# Reading a designed interface on a ComF family protein

## The surface being covered

The target is a ComF family protein from Paenibacillaceae, and the sequence shown may be one domain of it. The binder is a small protein of four strands and one helix. It covers a greasy patch where target helices rich in leucine and phenylalanine lie beside the exposed edge of a strand, with a few basic residues at one end.

Target sequence: MKDWLGRFKYRGDERLQLLFSGMFVSLFHRFLANQQWRAKDITLLTYVPLSSQRLEERGFNQAELFARGLGAAFRLPVVPLLERTRHTGKQSYKTREERIHDLRGVFVAEPSVVERLAADHHHIIIVDDVYTTGSTMNECARVIKEATPRSRVFSLTWAR

Starting binder: MLAAQWEDPDDEEYRRIILRISDDGTTASIRYERLRRESDEPIEERTTDVPAEEFFRAALEALQ

Structure prediction before any mutation:
Amino acid sequence: MKDWLGRFKYRGDERLQLLFSGMFVSLFHRFLANQQWRAKDITLLTYVPLSSQRLEERGFNQAELFARGLGAAFRLPVVPLLERTRHTGKQSYKTREERIHDLRGVFVAEPSVVERLAADHHHIIIVDDVYTTGSTMNECARVIKEATPRSRVFSLTWAR
Amino acid sequence: MLAAQWEDPDDEEYRRIILRISDDGTTASIRYERLRRESDEPIEERTTDVPAEEFFRAALEALQ
Repeated sequence: MKDWLGRFKYRGDERLQLLFSGMFVSLFHRFLANQQWRAKDITLLTYVPLSSQRLEERGFNQAELFARGLGAAFRLPVVPLLERTRHTGKQSYKTREERIHDLRGVFVAEPSVVERLAADHHHIIIVDDVYTTGSTMNECARVIKEATPRSRVFSLTWAR
Repeated sequence: MLAAQWEDPDDEEYRRIILRISDDGTTASIRYERLRRESDEPIEERTTDVPAEEFFRAALEALQ
């Protein structure tokens, strides 16, 4: 076991990415079973858009990669349902509540996707790669629920 | 250890799955939790142990 994990680690990111994606898929499958859902009961997967600073530093969105891995495994559409507005952030705020309120308006739902969802009932999953305070994920979910009020919106995040 | 969290912001409860591999590497422990959203207090928890080899095999097959 130790040598096997070491080999994956030393052989490069692609093999490690496959292992973590497989573990993520397996946990998701078990999660669906506990909800008594099938994968086909999910309308689409989406992901939290990366901030400009992190995109500049990393060059890719890890949450998108996780969402696309799930979509491939379960044959679910992965849709960029959320966009960041081009608002520049205001100055630093003193409290966590002020930071949460400042996130209002940072995200918008893509109008063309919202129009295609119509007024029917949907199950939408938002994927993110790190859960810290939950404020970003809560705002993303709020934006989607305002745009599609009959939808159930679920977040799926990694925690290390 | 890895954890996945599933919540709807309109619900009063949310759910979490936590994967731990035993120190000797033979057991995958999967803990399912149901928690109050406002307080993060656990309401219910359940743990299922499976052989780690079976868990990893299933995970790799899912990437098929």

In the starting model, the binder's first strand pairs with target residues Ser155, Thr157 and Ala159 through backbone hydrogen bonds. Binder Trp6 sits among target Phe28, Phe31, Leu32, Trp37, Ile125 and Phe154, while the binder's helix rests near target Leu18 to Val25. Structures and binding effects alike are computed, taken from a structure prediction model's scoring of the interface, not measured.

Each step below changes the reference, meaning the best design so far. The starting binder is the first reference.

## The helix and the first loop

Q: Step 1 puts arginine in place of Leu60, on the binder's helix. Leu60 has no steady contact with the target. Could this change boost the binder's hold on the target?

A: No, binding is predicted to stay about level, so the reference keeps Leu60. Arg60 finds no steady partner either, which probably explains the small effect. Elsewhere, binder Ala3 loses its backbone bond with target Ala159, while Leu2 and Ala4 pick up packing on Leu27 and Leu156.

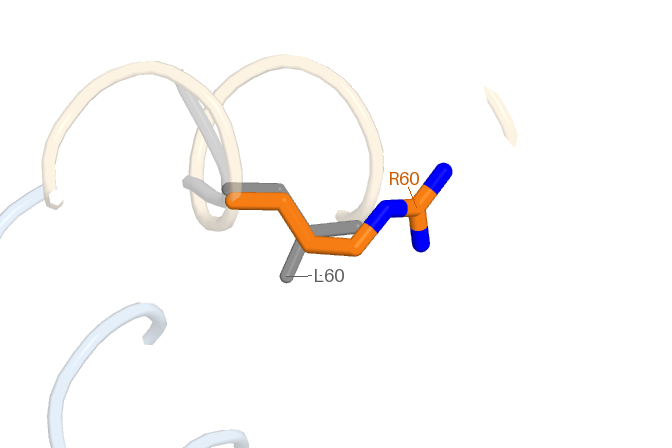
Close-up of arginine in place of Leu60, with the old side chain in gray and the new one in orange; no target residue, which would be blue, is close enough to be drawn. These views use one predicted model apiece and draw its polar contacts as dashes; the text counts only contacts that most of the models share.

Q: Step 2 makes three changes: arginine in place of Glu7 on the first strand, methionine in place of Pro9 in the loop after it, and leucine in place of Ile17 on the second strand. Glu7 pairs with target Ser155 through its backbone, Pro9 rests on Ala141, and Ile17 packs on Leu27, Arg30 and Phe31. Compared with the reference, is binding improved?

A: Yes, by a large margin in the prediction, and all three changes are carried forward. Met9 now packs on target Met137, Asn138, Ala141, Val153 and Phe154, and forms a backbone bond with Val153. Arg7 keeps the strand pairing and adds a hydrogen bond to Asn138, while Leu17 touches what Ile17 did. Methionine's long, greasy side chain likely suits this spot, but the three changes came together and the credit can't be divided.

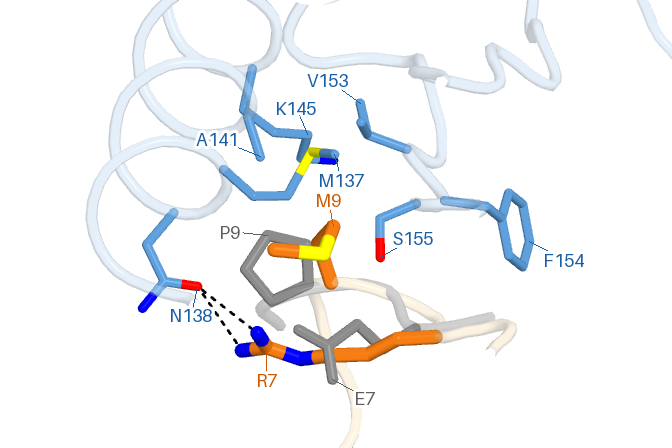
Close-up of methionine in place of Pro9 and arginine in place of Glu7, with target Met137, Asn138, Ala141, Lys145, Val153, Phe154 and Ser155.

Q: Step 3 places glutamate in place of Asp10, in the same loop, and isoleucine in place of Arg16, on the second strand. Asp10 forms a salt bridge with target Lys145; Arg16 only grazes Phe31 and Tyr131. How do these changes alter the way the binder recognises the target?

A: Recognition is predicted to improve clearly, and both changes join the reference. Glu10 keeps the salt bridge with Lys145 and also lies against Arg152, whereas Ile16 makes only slight contact with Phe31. A longer acidic side chain probably serves two basic neighbours better, though Ile16 may contribute too.

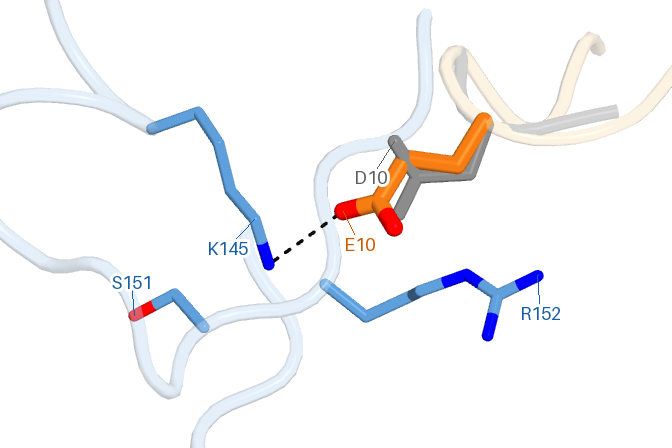
Close-up of glutamate in place of Asp10, with target Lys145, Ser151 and Arg152.

Q: Step 4 is a single change, valine in place of Leu63, near the end of the helix. Leu63 packs on target Leu18, Ser21 and Gly22. Does binding get worse or better?

A: Better, most likely, by a clear step, and Val63 is carried forward. It touches the same three target residues, and binder Ala4 gains packing on Trp158. The contacts don't really explain the gain; a slightly smaller greasy side chain may simply fit more comfortably here.

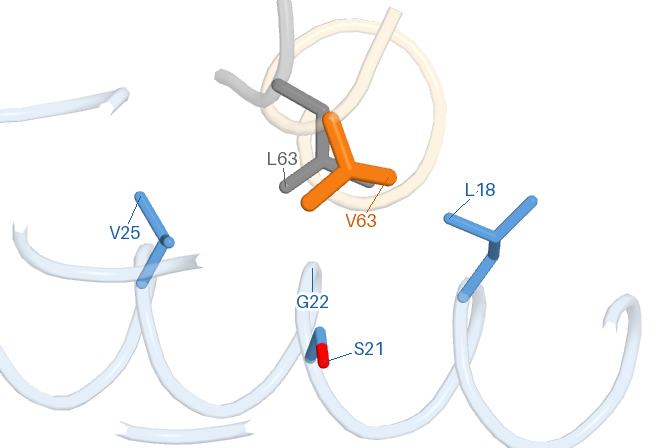
Close-up of valine in place of Leu63, with target Leu18, Ser21, Gly22 and Val25.

## The first strand and its neighbours

Q: Step 5 combines isoleucine in place of Trp6, serine in place of Asp8 and glutamate in place of Arg46. The first two sit on the first strand, the third on the fourth strand. In the reference, Trp6 fills the greasy patch and hydrogen-bonds to target Gln35, Asp8 forms a salt bridge with Arg152 and packs on Phe154, and Arg46 hydrogen-bonds to Asn34. Does this set damage binding?

A: It does; binding is predicted to suffer, and the reference stays as it was. The binder shifts on the surface. Ile6 still reaches Leu27, Phe28, Phe31 and Leu156, but not Trp37, Ile125 or Gln35. Ser8 keeps only Phe154, and Glu46 has no steady contact. Lost aromatic bulk is a likely factor, but this step can't separate the three changes.

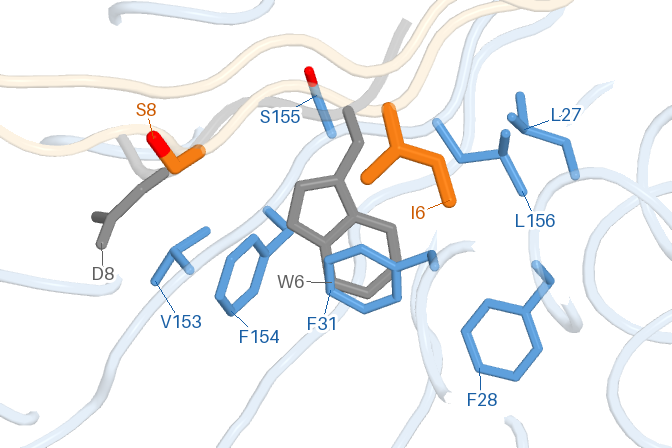
Close-up of isoleucine in place of Trp6 and serine in place of Asp8, with target Leu27, Phe28, Phe31, Val153, Phe154, Ser155 and Leu156.

Q: Step 6 again has isoleucine in place of Trp6 and serine in place of Asp8, now with serine in place of Ile18 on the second strand. Trp6 and Asp8 make the contacts just described; Ile18 has no steady target contact. Could this combination strengthen binding?

A: No, it is predicted to weaken binding severely, and the reference is kept. The model places the binder differently, leaving Ile6 and Ser8 without steady contacts and Ser18 just brushing Trp158. Losing greasy surface may loosen the original placement, but no single change can be blamed.

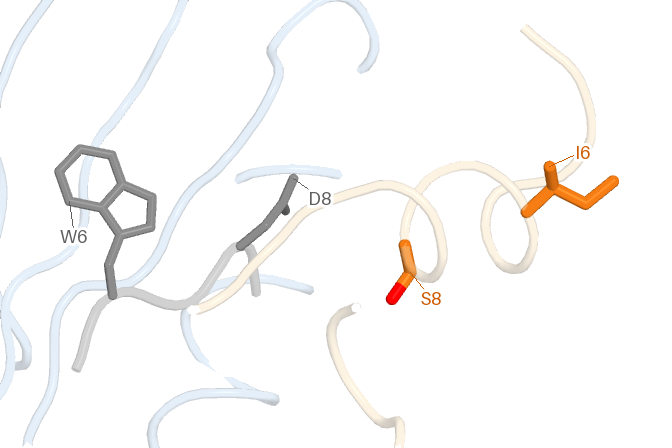
Close-up of isoleucine in place of Trp6 and serine in place of Asp8, with the old binder laid onto the new pose; no target residue is close enough to be drawn.

Q: Step 7 joins aspartate in place of Ser39, in a loop, with valine in place of Ala59 and arginine in place of Leu60, both on the helix. Ser39 touches nothing on the target, Ala59 packs on Gly22 and Met23, and Leu60 now packs on Leu19. Compared with the reference, has binding improved?

A: No, binding is predicted to decline, so none of the three is adopted. Val59 still touches Gly22 and Met23, but Asp39 and Arg60 have no steady contact. Nearby, binder Phe55 loses Ser26, Phe56 loses Met23 and Val63 loses Gly22. Extra bulk at position 59 may disturb the helix's fit, though the step doesn't isolate it.

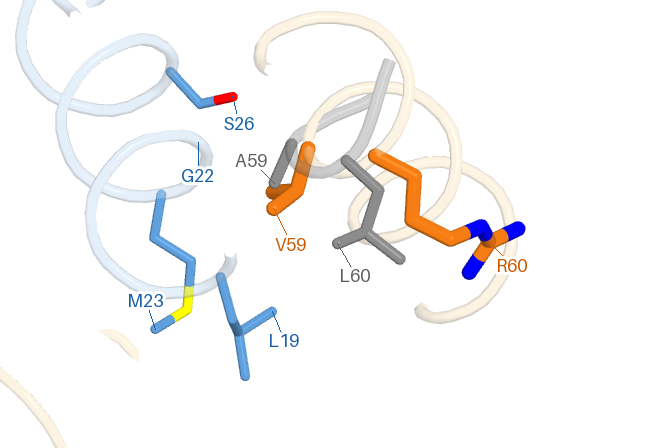
Close-up of valine in place of Ala59 and arginine in place of Leu60, with target Leu19, Gly22, Met23 and Ser26.

Q: Step 8 makes one change on the first strand: isoleucine in place of Trp6. The tryptophan packs on target Phe28, Phe31, Leu32, Gln35, Trp37, Ile125 and Phe154, and hydrogen-bonds to Gln35. How does this alter recognition?

A: Recognition is predicted to worsen greatly, and Trp6 stays. Ile6 reaches only Phe31, Phe154 and Leu156. Binder Tyr32 gains a hydrogen bond to Gln35, but Ala4 loses Phe31. Isoleucine is probably too small to fill the space the tryptophan occupies, and here nothing else was changed.

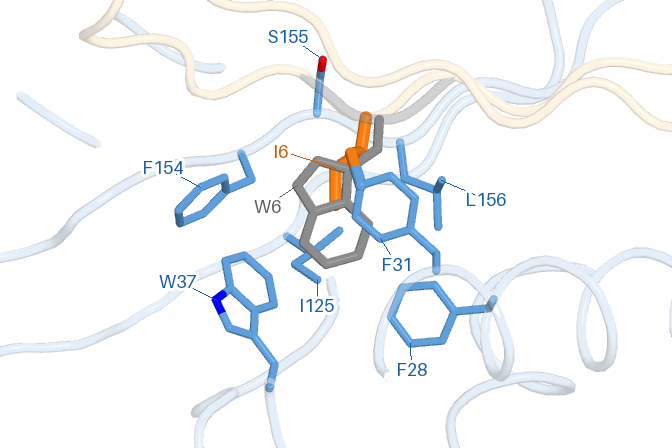
Close-up of isoleucine in place of Trp6, with target Phe28, Phe31, Trp37, Ile125, Phe154, Ser155 and Leu156.

Q: Step 9 sets isoleucine in place of Trp6 beside glutamate in place of Arg46 and arginine in place of Leu60. The old residues are the core tryptophan, the fourth-strand partner of target Asn34, and the helix residue resting on Leu19. Is binding worse or better?

A: Worse, most likely, and by a lot; the reference is unchanged. The binder shifts, and Ile6 packs on Leu27, Phe28, Phe31, Phe154 and Leu156. Glu46 forms a salt bridge with Arg30, and Arg60 packs on Leu18. The new charge pair apparently doesn't make up for the missing tryptophan.

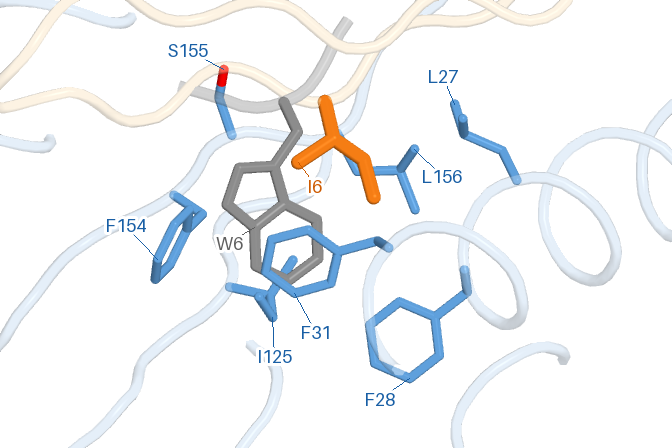
Close-up of isoleucine in place of Trp6, with target Leu27, Phe28, Phe31, Ile125, Phe154, Ser155 and Leu156.

Q: Step 10 pairs isoleucine in place of Trp6 with valine in place of Ala59. The first removes the aromatic ring from the greasy patch; the second enlarges the helix residue that sits on target Gly22 and Met23. Does the pair damage binding?

A: It does; the predicted loss is large, and neither change is kept. Ile6 holds only Phe31 and Leu156, while Val59 touches the same residues as alanine. Binder Glu10 also loses its packing on Lys145 and Arg152. The lost aromatic bulk is a likely cause, with any share due to Val59 unclear from this step.

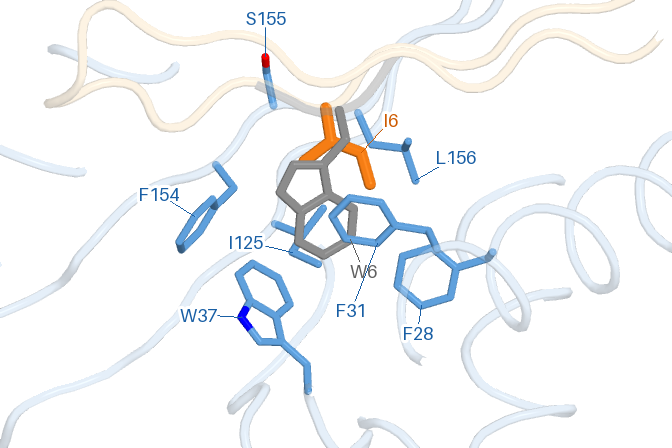
Close-up of isoleucine in place of Trp6, with target Phe28, Phe31, Trp37, Ile125, Phe154, Ser155 and Leu156.

## The sheet, the helix and the charged rim

Q: Step 11 tries aspartate in place of Arg15, on the second strand, and leucine in place of Ile30, on the third. Arg15 packs on target Phe31 and Gln35 and hydrogen-bonds to Gln35; Ile30 packs on Arg30. Could these changes raise affinity?

A: No, they are predicted to lower it, and the reference keeps both old residues. Asp15 retains Phe31 and the hydrogen bond to Gln35 but no longer packs on Gln35. Leu30 still rests on Arg30. Aspartate's shorter side chain offers less to pack with, which may matter, though the two changes weren't separated.

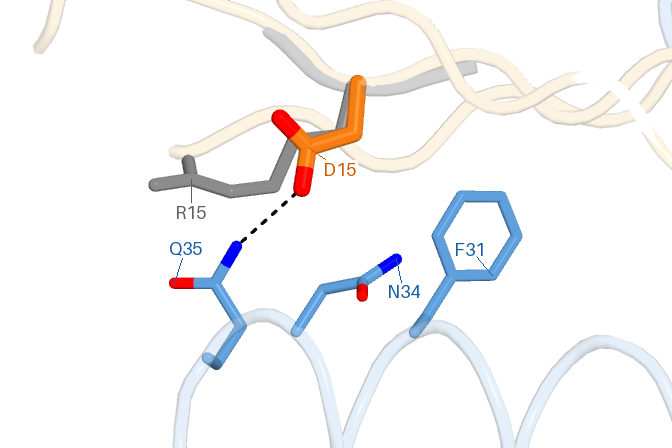
Close-up of aspartate in place of Arg15, with target Phe31, Asn34 and Gln35.

Q: Step 12 makes only the helix change, valine in place of Ala59, where alanine packs on target Gly22 and Met23. Set against the reference, is binding improved?

A: No, the prediction is a large decline, and Ala59 stays. Val59 meets the same two residues, yet binder Leu2 loses Phe20, Ala4 loses Trp158 and Phe55 loses Met23, while Trp6 gains Leu156. The added bulk probably disturbs a close fit, so the damage shows up in the neighbours.

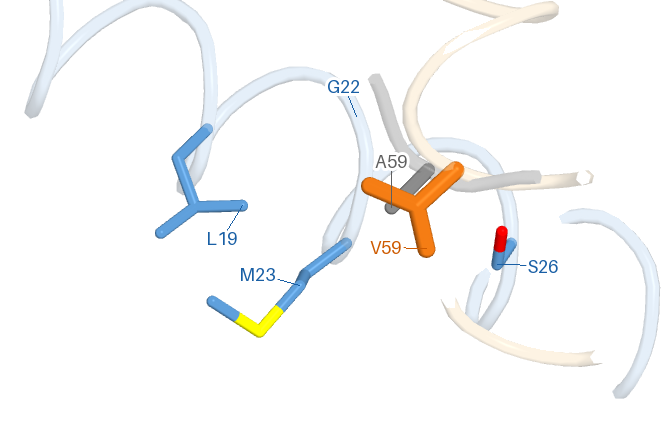
Close-up of valine in place of Ala59, with target Leu19, Gly22, Met23 and Ser26.

Q: Step 13 has serine in place of Asp8, on the first strand, and arginine in place of Leu60, on the helix. Asp8 forms a salt bridge with target Arg152 and packs on Phe154; Leu60 packs on Leu19. How is recognition altered?

A: It is predicted to be about the same, so the reference isn't replaced. Ser8 keeps Phe154 but gives up the salt bridge, Arg60 has no steady contact, and Trp6 gains Leu156. The lost charge pair may matter little, or small effects may cancel.

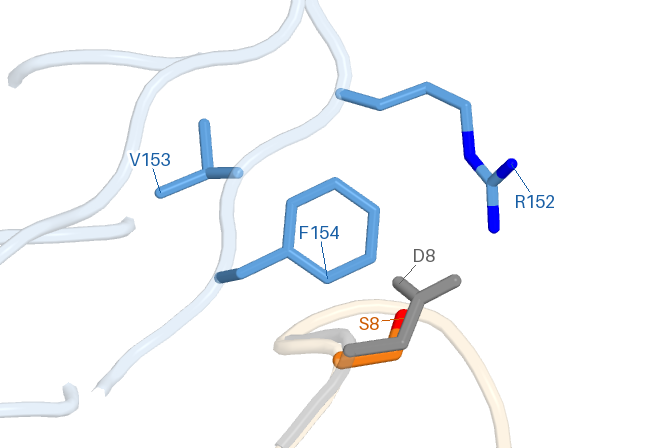
Close-up of serine in place of Asp8, with target Arg152, Val153 and Phe154.

Q: Step 14 places glutamate in place of Thr48, on the fourth strand, where threonine just grazes target Arg30. Does binding become worse or better?

A: Most likely neither, and Thr48 remains. Glu48 does form a salt bridge with Arg30, as opposite charges would suggest, and Trp6 gains Leu156. Binder Glu10, however, loses its packing on Arg152, which may offset the gain.

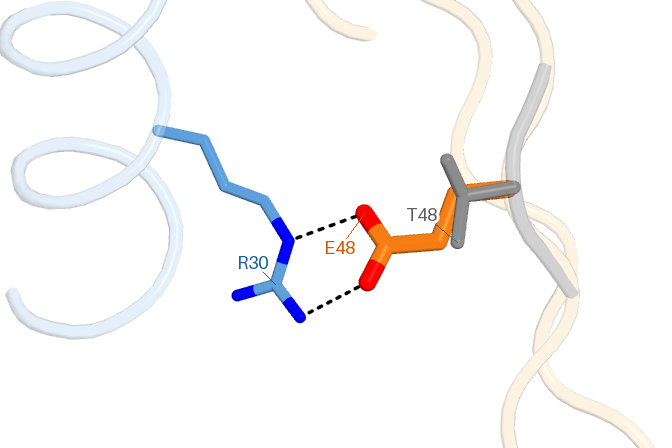
Close-up of glutamate in place of Thr48, with target Arg30.

Q: Step 15 combines isoleucine in place of Trp6 with phenylalanine in place of Tyr32, on the third strand. Trp6 fills the greasy patch, and Tyr32 packs on target Asn34. Does this pair damage binding?

A: It does, severely according to the prediction, and the reference stands. Ile6 packs on Leu27, Phe28, Phe31, Phe154 and Leu156, while Phe32 has no steady contact. Once more the smaller side chain at position 6 is the likely problem; the effect of Phe32 can't be read separately.

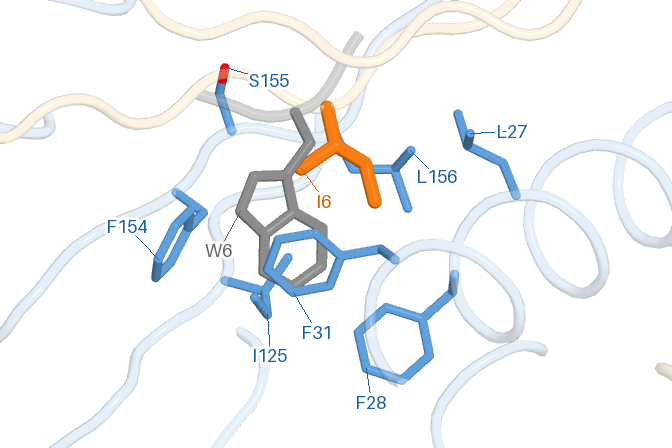
Close-up of isoleucine in place of Trp6, with target Leu27, Phe28, Phe31, Ile125, Phe154, Ser155 and Leu156.

Q: Step 16 keeps that pair, isoleucine in place of Trp6 and phenylalanine in place of Tyr32, and adds aspartate in place of Arg15. The old residues cover the greasy patch, Asn34, and Phe31 with Gln35, respectively. Could the trio boost binding?

A: No, it is predicted to reduce binding greatly, and nothing is adopted. Ile6 holds only Phe31. Asp15 keeps Phe31 and its hydrogen bond to Gln35, and Phe32 packs on Asn34. The thin contact at position 6 fits a loss of bulk, though three changes act together.

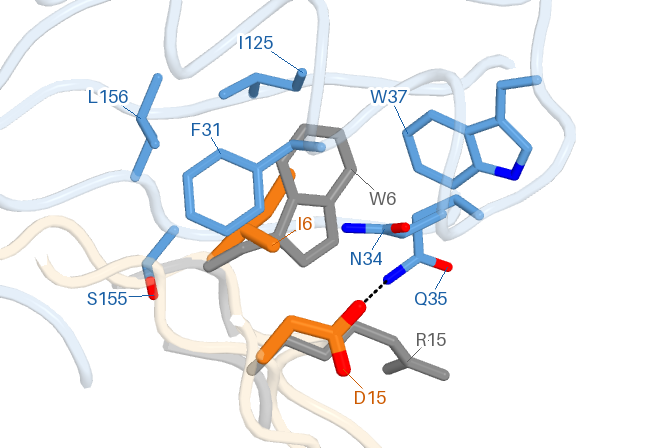
Close-up of isoleucine in place of Trp6 and aspartate in place of Arg15, with target Phe31, Asn34, Gln35, Trp37, Ile125, Ser155 and Leu156.

## What this target wants from a binder

The best design overall is the reference set at step 4. It carries Arg7, Met9, Glu10, Ile16, Leu17 and Val63, and is predicted to bind far better than the starting binder.

Final binder: MLAAQWRDMEDEEYRILILRISDDGTTASIRYERLRRESDEPIEERTTDVPAEEFFRAALEAVQ

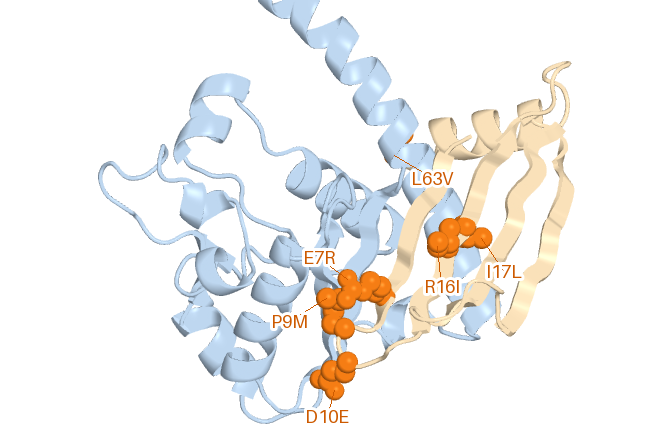
The whole final complex, with the target in pale blue, the binder in pale orange, and the side chains that differ from the start as orange spheres.

The predictions favor a large aromatic side chain at position 6, set among target Phe28, Phe31, Trp37, Ile125 and Phe154. Isoleucine there does badly alone and in every combination tried. They also favor a small residue at position 59, against target Gly22 and Met23: valine is harmful alone and appears only in losing combinations. At position 63, near Leu18, Ser21 and Gly22, valine is preferred to leucine.

The loop after the first strand seems to want a long greasy side chain at position 9 and a long acidic one at position 10, facing Lys145 and Arg152. Arginine at position 7 and leucine at position 17 arrived with Met9, and Ile16 with Glu10, so their own shares remain open.

Other positions look more forgiving. Arginine at position 60 is neutral alone in the starting binder, and neutral again beside Ser8 in the later reference. Position 48 accepts threonine or glutamate about equally. Keeping arginine at position 15 looks prudent, but aspartate there was never tested alone, nor were the changes at positions 32 and 46.

The broader lesson is to fill the greasy patch, keep the helix slim where it meets Gly22, and place acids near the basic rim without expecting every new salt bridge to help.